Q: The target is a cytoplasmic protein from Phyllobacterium: MSMNEWKKERGAFLAAKSVREGEARQRLALQIFCNVDLDELLVQDEASRIHMCRRLTRLMERERLKGTNGHWSYDLNRHIGLKQALDALLARAKPRRVI

The starting antibody Fv is: VH: QVQLQQSGAELVRPGTSVKVSCKASGYTSTLPAIEWIKQRPGQGLEWIGVISAEFGMANYNEKFRVKATLTADKSSSTAYMQLSSLTSDDSAVYFCARYGFDYWGQGTLVTVSA VL: DIVMTQAAPSVPVTPGESVSISCRSSKSLIDVFGINLLFWFLQRPGQSPQVLIYRASRRISGVPDRFSGSGSGTAFTLRISRVEAEDVGVYYCMQHLEVPYTFGSGTRLEIK

Structure prediction before any mutation:
Amino acid sequence: MSMNEWKKERGAFLAAKSVREGEARQRLALQIFCNVDLDELLVQDEASRIHMCRRLTRLMERERLKGTNGHWSYDLNRHIGLKQALDALLARAKPRRVI
Amino acid sequence: QVQLQQSGAELVRPGTSVKVSCKASGYTSTLPAIEWIKQRPGQGLEWIGVISAEFGMANYNEKFRVKATLTADKSSSTAYMQLSSLTSDDSAVYFCARYGFDYWGQGTLVTVSA
Amino acid sequence: DIVMTQAAPSVPVTPGESVSISCRSSKSLIDVFGINLLFWFLQRPGQSPQVLIYRASRRISGVPDRFSGSGSGTAFTLRISRVEAEDVGVYYCMQHLEVPYTFGSGTRLEIK
């Protein structure tokens, strides 16, 4: 294995590790801040996943606007949780490739 | 596994400033959002605020908005809290905790004494 | 700010008995998902707080099942069955529905 191939493989490993840790944080945020289990939701039908994505989008946009406007009720922890949960849900809702 | 290591105890004079650090360690260099909590001797807990280096934002309890300044350094995976214009009311143990409150630092005792 | 009230500052207990610790909030802690946003923490002497319960009733991994949380809205209870010596410390509830997050004043569990 060349040095360049080794660097590329190490980079891919570290990126995958970072993604798994981000998903763990999102699962904790979903469990703490809302009643959504990402793994459970992903086994539900597509209509249920779409409904939750729309709901998370509305809640996340509301929190984002609070932050932008300096609103006193802005909650950074809620904003982080909503953003990460929505991003993970959207990424997992796409069709899987056929191998 | 994430671990939070706080800087050591501080003995300082009134009217000065102090900076407490909270270093996150683990398999990655990603710094989670860090919560800060105050505990005066023999008393309960007060939430000071939270900082996210990833979001580039901090959120403060209004009671502490002037007293505390939260910063973070992603490259060192360290969050900081600076307390300004110290008085005896600022004498306390200060904790950091990660997002979700499931891991806490060991606490930093700040003693403000003339 | 949401006021969190723990009416009992201390609760004496004999080892092996059960105890309940109460917490009330000045406002309902139910969020838009129907979840009660309440933590229970234990702080043992000389230690950092540790979370026991989140969402009013869910145990953090590793917390014994003799710890259980219940309640909804504005009234919450932490029950500790068959109290052990290691359970000594101060128990805090905390709401995270609204900034600033606020704690109860704490309930010290003491062995008789």

A: All structures and binding effects here are computed, and none has been tested experimentally.

Q: Numbering each chain sequentially, with H: for heavy, L: for light and no prefix for the target, the first mutant is L:His96Asn. This CDR-L3 histidine rests against Ile32 and Phe33. Is the substitution affinity-enhancing, affinity-reducing or affinity-neutral?

A: Roughly affinity-neutral in the prediction, so the baseline stays. Asparagine only grazes both residues, while L:Arg55 gains a hydrogen bond to Asn35, which may offset the lost packing.

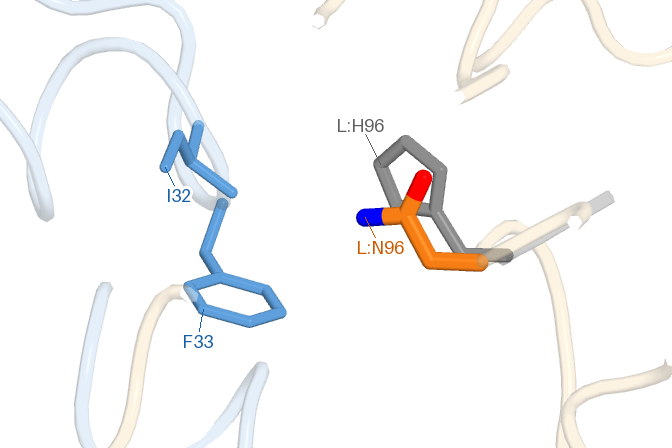
L:His96Asn beside Ile32 and Phe33, with the old side chain gray, the new one orange and target residues blue. Here and below, any dashes link polar atoms that lie close in one sampled model; the text follows the consensus of the predictions, so the two can differ.

Q: H:Ala33 in CDR-H1 just brushes Ile80. How does H:Ala33Met bind compared with the baseline?

A: It is predicted to bind far more weakly. No reliable bound arrangement emerges; perhaps methionine is too long for the available space.

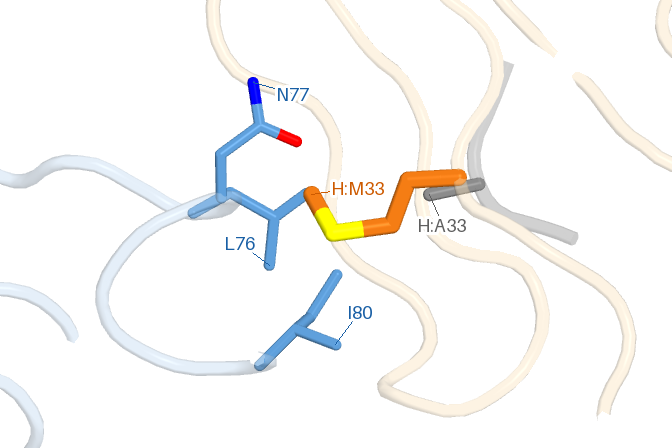
H:Ala33Met overlaid on the baseline pose, near Leu76, Asn77 and Ile80.

Q: L:Arg55 in CDR-L2 lies against Gln31 and hydrogen-bonds to its backbone. How would you characterise L:Arg55Phe?

A: Severely impaired binding is expected. The mutant's placement is uncertain, but phenylalanine cannot donate that hydrogen bond, a plausible cause.

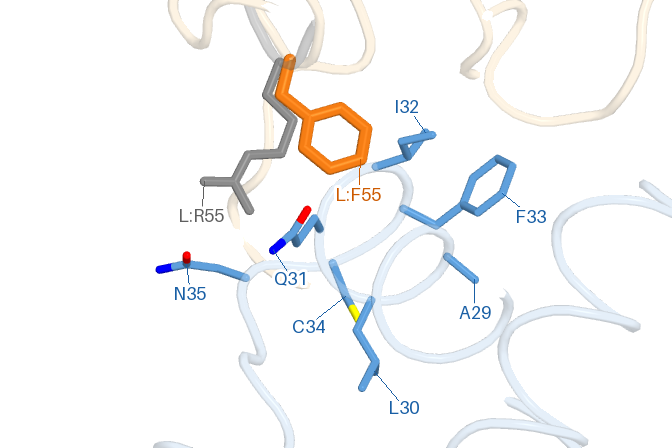
L:Arg55Phe overlaid on the baseline pose, near Gln31, Ile32 and Asn35.

Q: L:Tyr101 in CDR-L3 touches and hydrogen-bonds to Asp75 and Asn77. Would L:Tyr101Phe be a gain or a loss?

A: A large predicted loss, with no dependable structure of the complex. Only the hydroxyl is removed, which suggests that its hydrogen bonds matter greatly.

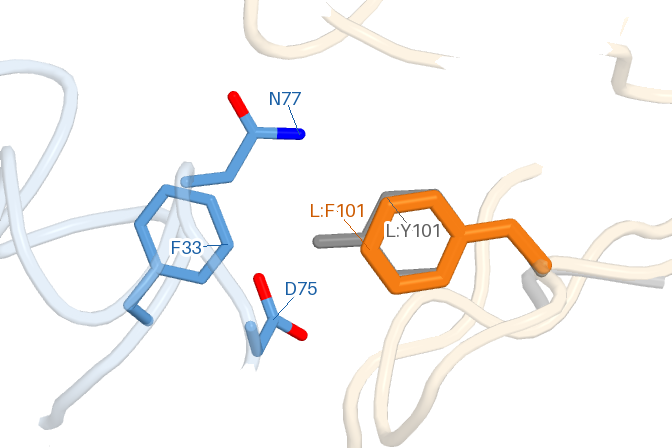
L:Tyr101Phe overlaid on the baseline pose, near Phe33, Asp75 and Asn77.

Q: Does L:Tyr101Trp, replacing that same partner of Asp75 and Asn77, hold the target more tightly?

A: Seemingly not; its modelled grip loosens sharply, and its position is unresolved. Tryptophan can donate a hydrogen bond, but its larger ring probably cannot reproduce the geometry of tyrosine's hydroxyl.

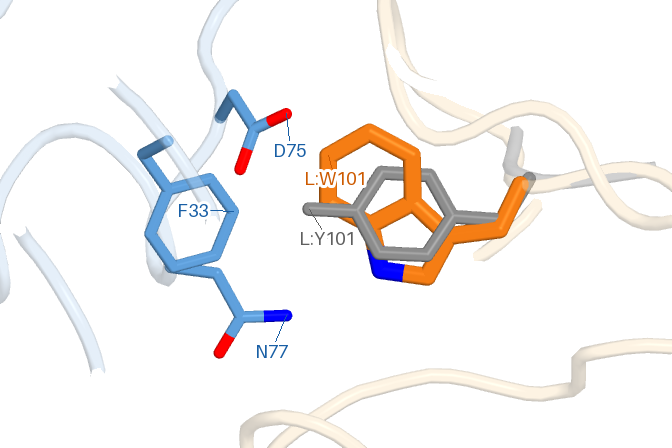
L:Tyr101Trp overlaid on the baseline pose, near Phe33, Asp75 and Asn77.

Q: L:Val99, also in CDR-L3, sits against Asp75. How would you categorise L:Val99His?

A: As strongly affinity-reducing, by prediction. Its contacts cannot be assigned reliably, though the ring may fit poorly where compact valine sits.

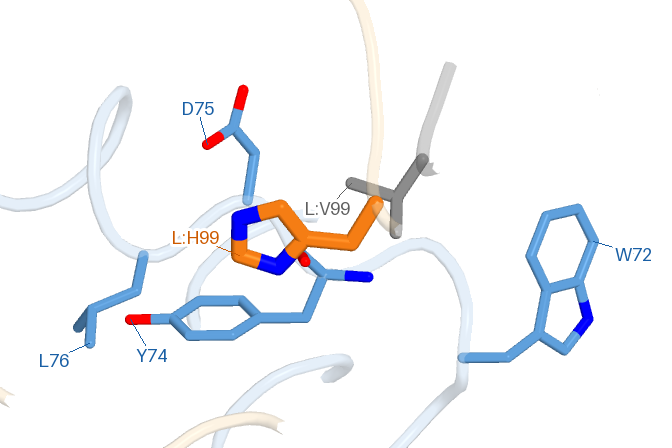
L:Val99His with Trp72, Tyr74, Asp75 and Leu76.

Q: H:Asn59 in CDR-H2 contacts Tyr74 and Leu76 and hydrogen-bonds to their backbone. How does H:Asn59Tyr compare with the baseline?

A: Its computed binding is much weaker, without a settled docking position. Tyrosine probably overshoots the backbone groups that the short amide reaches.

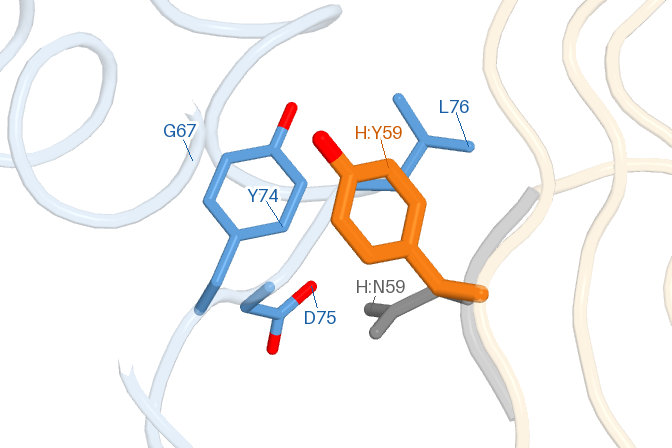
H:Asn59Tyr overlaid on the baseline pose, near Tyr74, Asp75 and Leu76.

Q: H:Tyr99 in CDR-H3 nestles among Ala29, Phe33, Asn77 and Ile80, and hydrogen-bonds to the Gly81 backbone. What is the outcome of H:Tyr99Asp?

A: Greatly impaired binding is predicted, and no convincing complex forms. Aspartate likely gives up both the ring's packing and the hydroxyl's reach, while putting a charge into a largely nonpolar pocket.

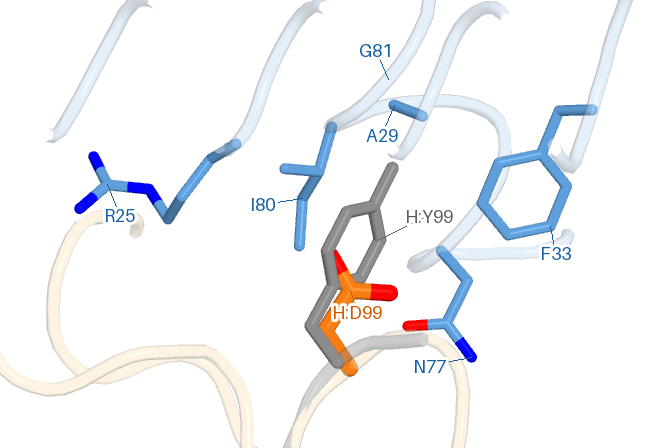
H:Tyr99Asp overlaid on the baseline pose, near Ala29, Phe33, Asn77, Ile80 and Gly81.

Q: L:Leu37 in CDR-L1 has only glancing contact with Ile32. Is L:Leu37Trp a gain or a loss?

A: A heavy loss in modelled binding. There is no trustworthy structure to inspect, but crowding is plausible: light contact need not mean room for a large ring.

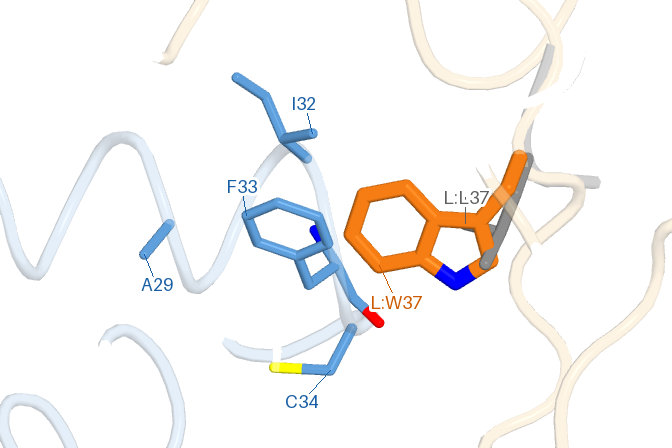
L:Leu37Trp overlaid on the baseline pose, near Ala29, Ile32, Phe33 and Cys34.

Q: L:Phe33 in CDR-L1 leans on Val36, Met52, Arg55 and Leu59. Does L:Phe33Trp hold on more tightly?

A: Seemingly yes; predicted binding improves, and this becomes the baseline. Tryptophan keeps Met52, Arg55 and Leu59, trades Val36 for Cys34, Asn35 and Leu56, and hydrogen-bonds to the Cys34 backbone. Elsewhere, H:Asp102 meets Leu28 and L:Arg55 hydrogen-bonds to Asn35. The broader ring probably fills this mostly hydrophobic patch more completely.

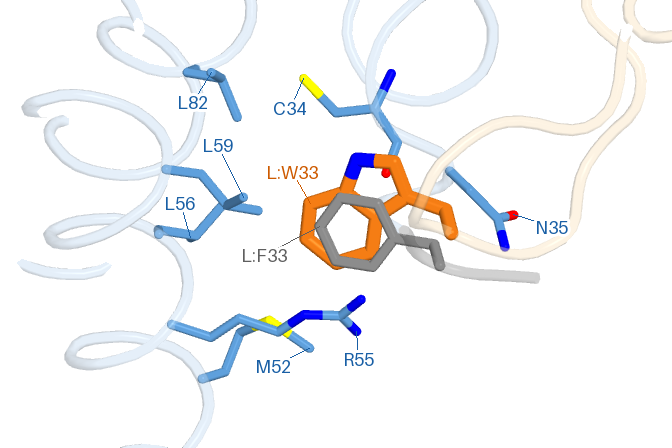
L:Phe33Trp with Cys34, Asn35, Met52, Arg55, Leu56 and Leu59.

Q: Nearby in CDR-L1, L:Ile35 presses against Asn35. Added to the new baseline, which category does L:Ile35Thr fall into?

A: Affinity-enhancing, as computed, so it too is carried forward. Threonine scarcely reaches Asn35, and L:His96 loses its contact with Ile32. These contacts do not explain the gain, although a smaller, polar side chain may be more comfortable beside asparagine.

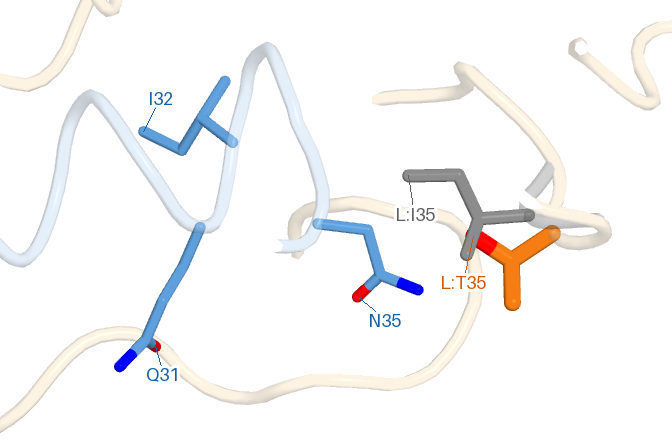
L:Ile35Thr with Gln31, Ile32 and Asn35.

Q: H:Ser52 in CDR-H2 skims Leu76 and Ile80. How does H:Ser52Gly bind relative to the L:Phe33Trp/L:Ile35Thr baseline?

A: Far more weakly, the prediction says, with no clear binding mode. Such slight contacts hardly account for that; glycine may make the loop too flexible.

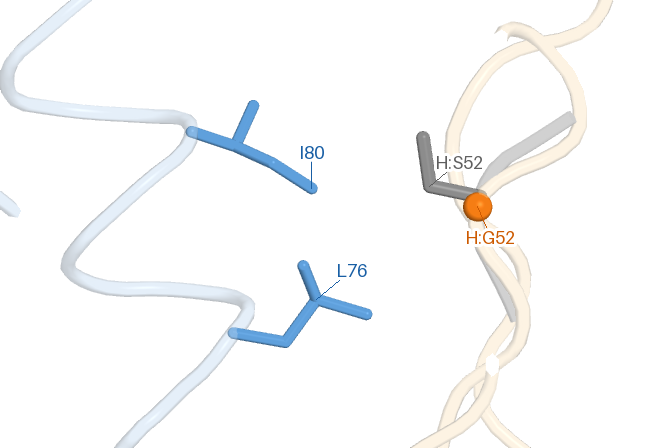
H:Ser52Gly overlaid on the baseline pose, near Leu76 and Ile80.

Q: In this baseline, L:Arg58 of CDR-L2 hydrogen-bonds to Asn35. How would you characterise L:Arg58Thr?

A: Expected binding is badly impaired. Threonine makes no lasting contact with the target, presumably because it is too short to reach Asn35.

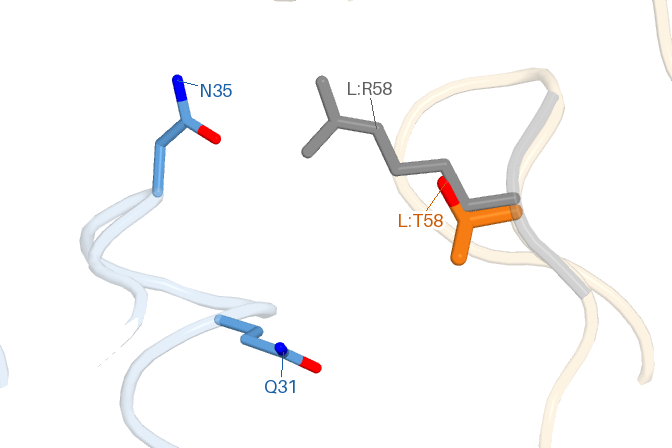
L:Arg58Thr with Gln31 and Asn35.

Q: L:Phe39 in CDR-L1 lies against Ile32. Would L:Phe39Arg be a gain or a loss?

A: A major predicted loss, leaving the complex poorly defined. A flexible, charged side chain is probably a poor partner for nonpolar isoleucine.

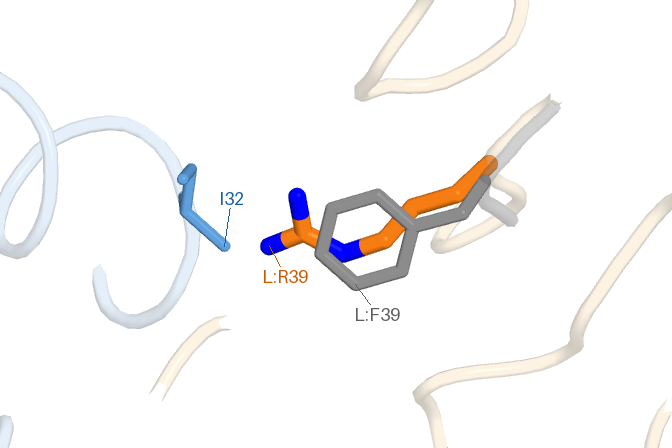
L:Phe39Arg overlaid on the baseline pose, near Ile32.

Q: H:Thr28 in CDR-H1 has no consistent contact with the target. Does H:Thr28His tighten the hold?

A: Seemingly not; its modelled grip stays similar, and the baseline is kept. Histidine reaches Ala15, but this peripheral contact apparently adds little.

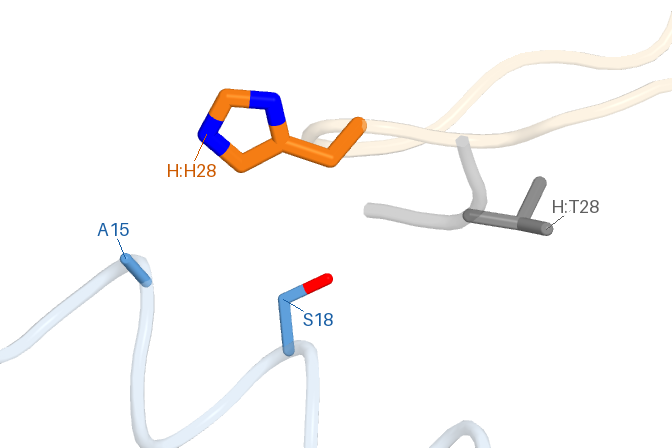
H:Thr28His near Ala15 and Ser18, with the baseline binder overlaid on the mutant's pose.

Q: Returning to the ring that lies against Ile32, how would you categorise L:Phe39Leu?

A: Affinity-reducing in the prediction, though less so than arginine. Leucine only grazes Ile32. Elsewhere, H:Phe101 and L:Tyr101 gain contact with Phe33, and L:His96 with Ile32, but L:Trp33 leaves Cys34 and L:Arg55 loses its hydrogen bond to the Gln31 backbone. Hydrophobicity alone seems insufficient; the ring's size and shape probably count too.

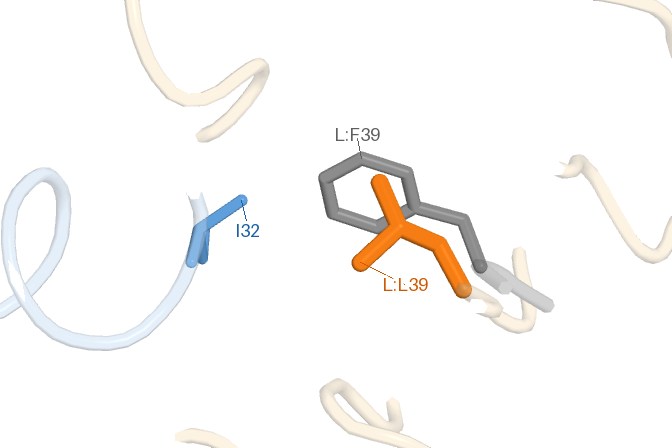
L:Phe39Leu with Ile32.

Q: Which design is best overall?

A: L:Phe33Trp/L:Ile35Thr. It is predicted to bind far better than the start, with moderate confidence in its interface.

Its sequence is: VH: QVQLQQSGAELVRPGTSVKVSCKASGYTSTLPAIEWIKQRPGQGLEWIGVISAEFGMANYNEKFRVKATLTADKSSSTAYMQLSSLTSDDSAVYFCARYGFDYWGQGTLVTVSA VL: DIVMTQAAPSVPVTPGESVSISCRSSKSLIDVWGTNLLFWFLQRPGQSPQVLIYRASRRISGVPDRFSGSGSGTAFTLRISRVEAEDVGVYYCMQHLEVPYTFGSGTRLEIK

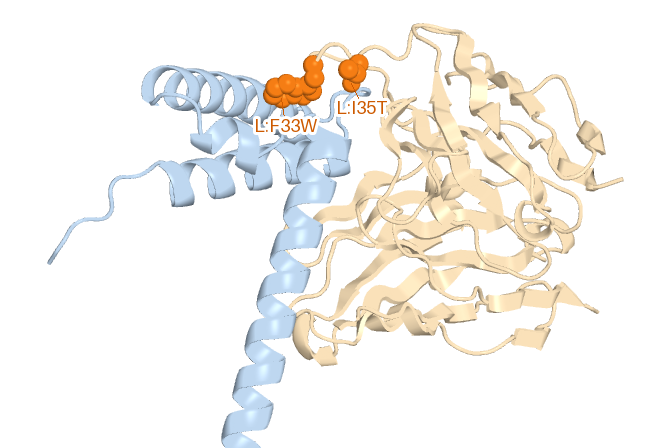
The whole final complex, target pale blue and binder pale orange, with the L:Phe33Trp/L:Ile35Thr side chains as orange spheres.

Q: What does this target want from a binder?

A: The predictions favor aromatic rings on its nonpolar surfaces: L:Trp33 against Met52, Leu56 and Leu59, L:Phe39 against Ile32, and H:Tyr99 among Ala29, Phe33 and Ile80. The tryptophan's hydrogen bond to Cys34 is absent from the final model, so packing seems its steadier contribution. H:Val50, H:Phe55 and H:Met57 cover the area around Leu76, and H:Glu35 hydrogen-bonds to Asn77, though no mutant tests these.

They also favor hydrogen-bonding groups of suitable reach: the L:Tyr101 hydroxyl for Asp75 and Asn77, the short H:Asn59 amide for the Leu76 backbone, and the long L:Arg55 and L:Arg58 for the stretch from Gln31 to Asn35. Threonine is preferred to isoleucine at L:35.

They argue against removing those groups, against bulky replacements for H:Ala33, L:Leu37 or L:Val99, against glycine at H:Ser52, and against swapping the H:Tyr99 or L:Phe39 ring for a charged side chain.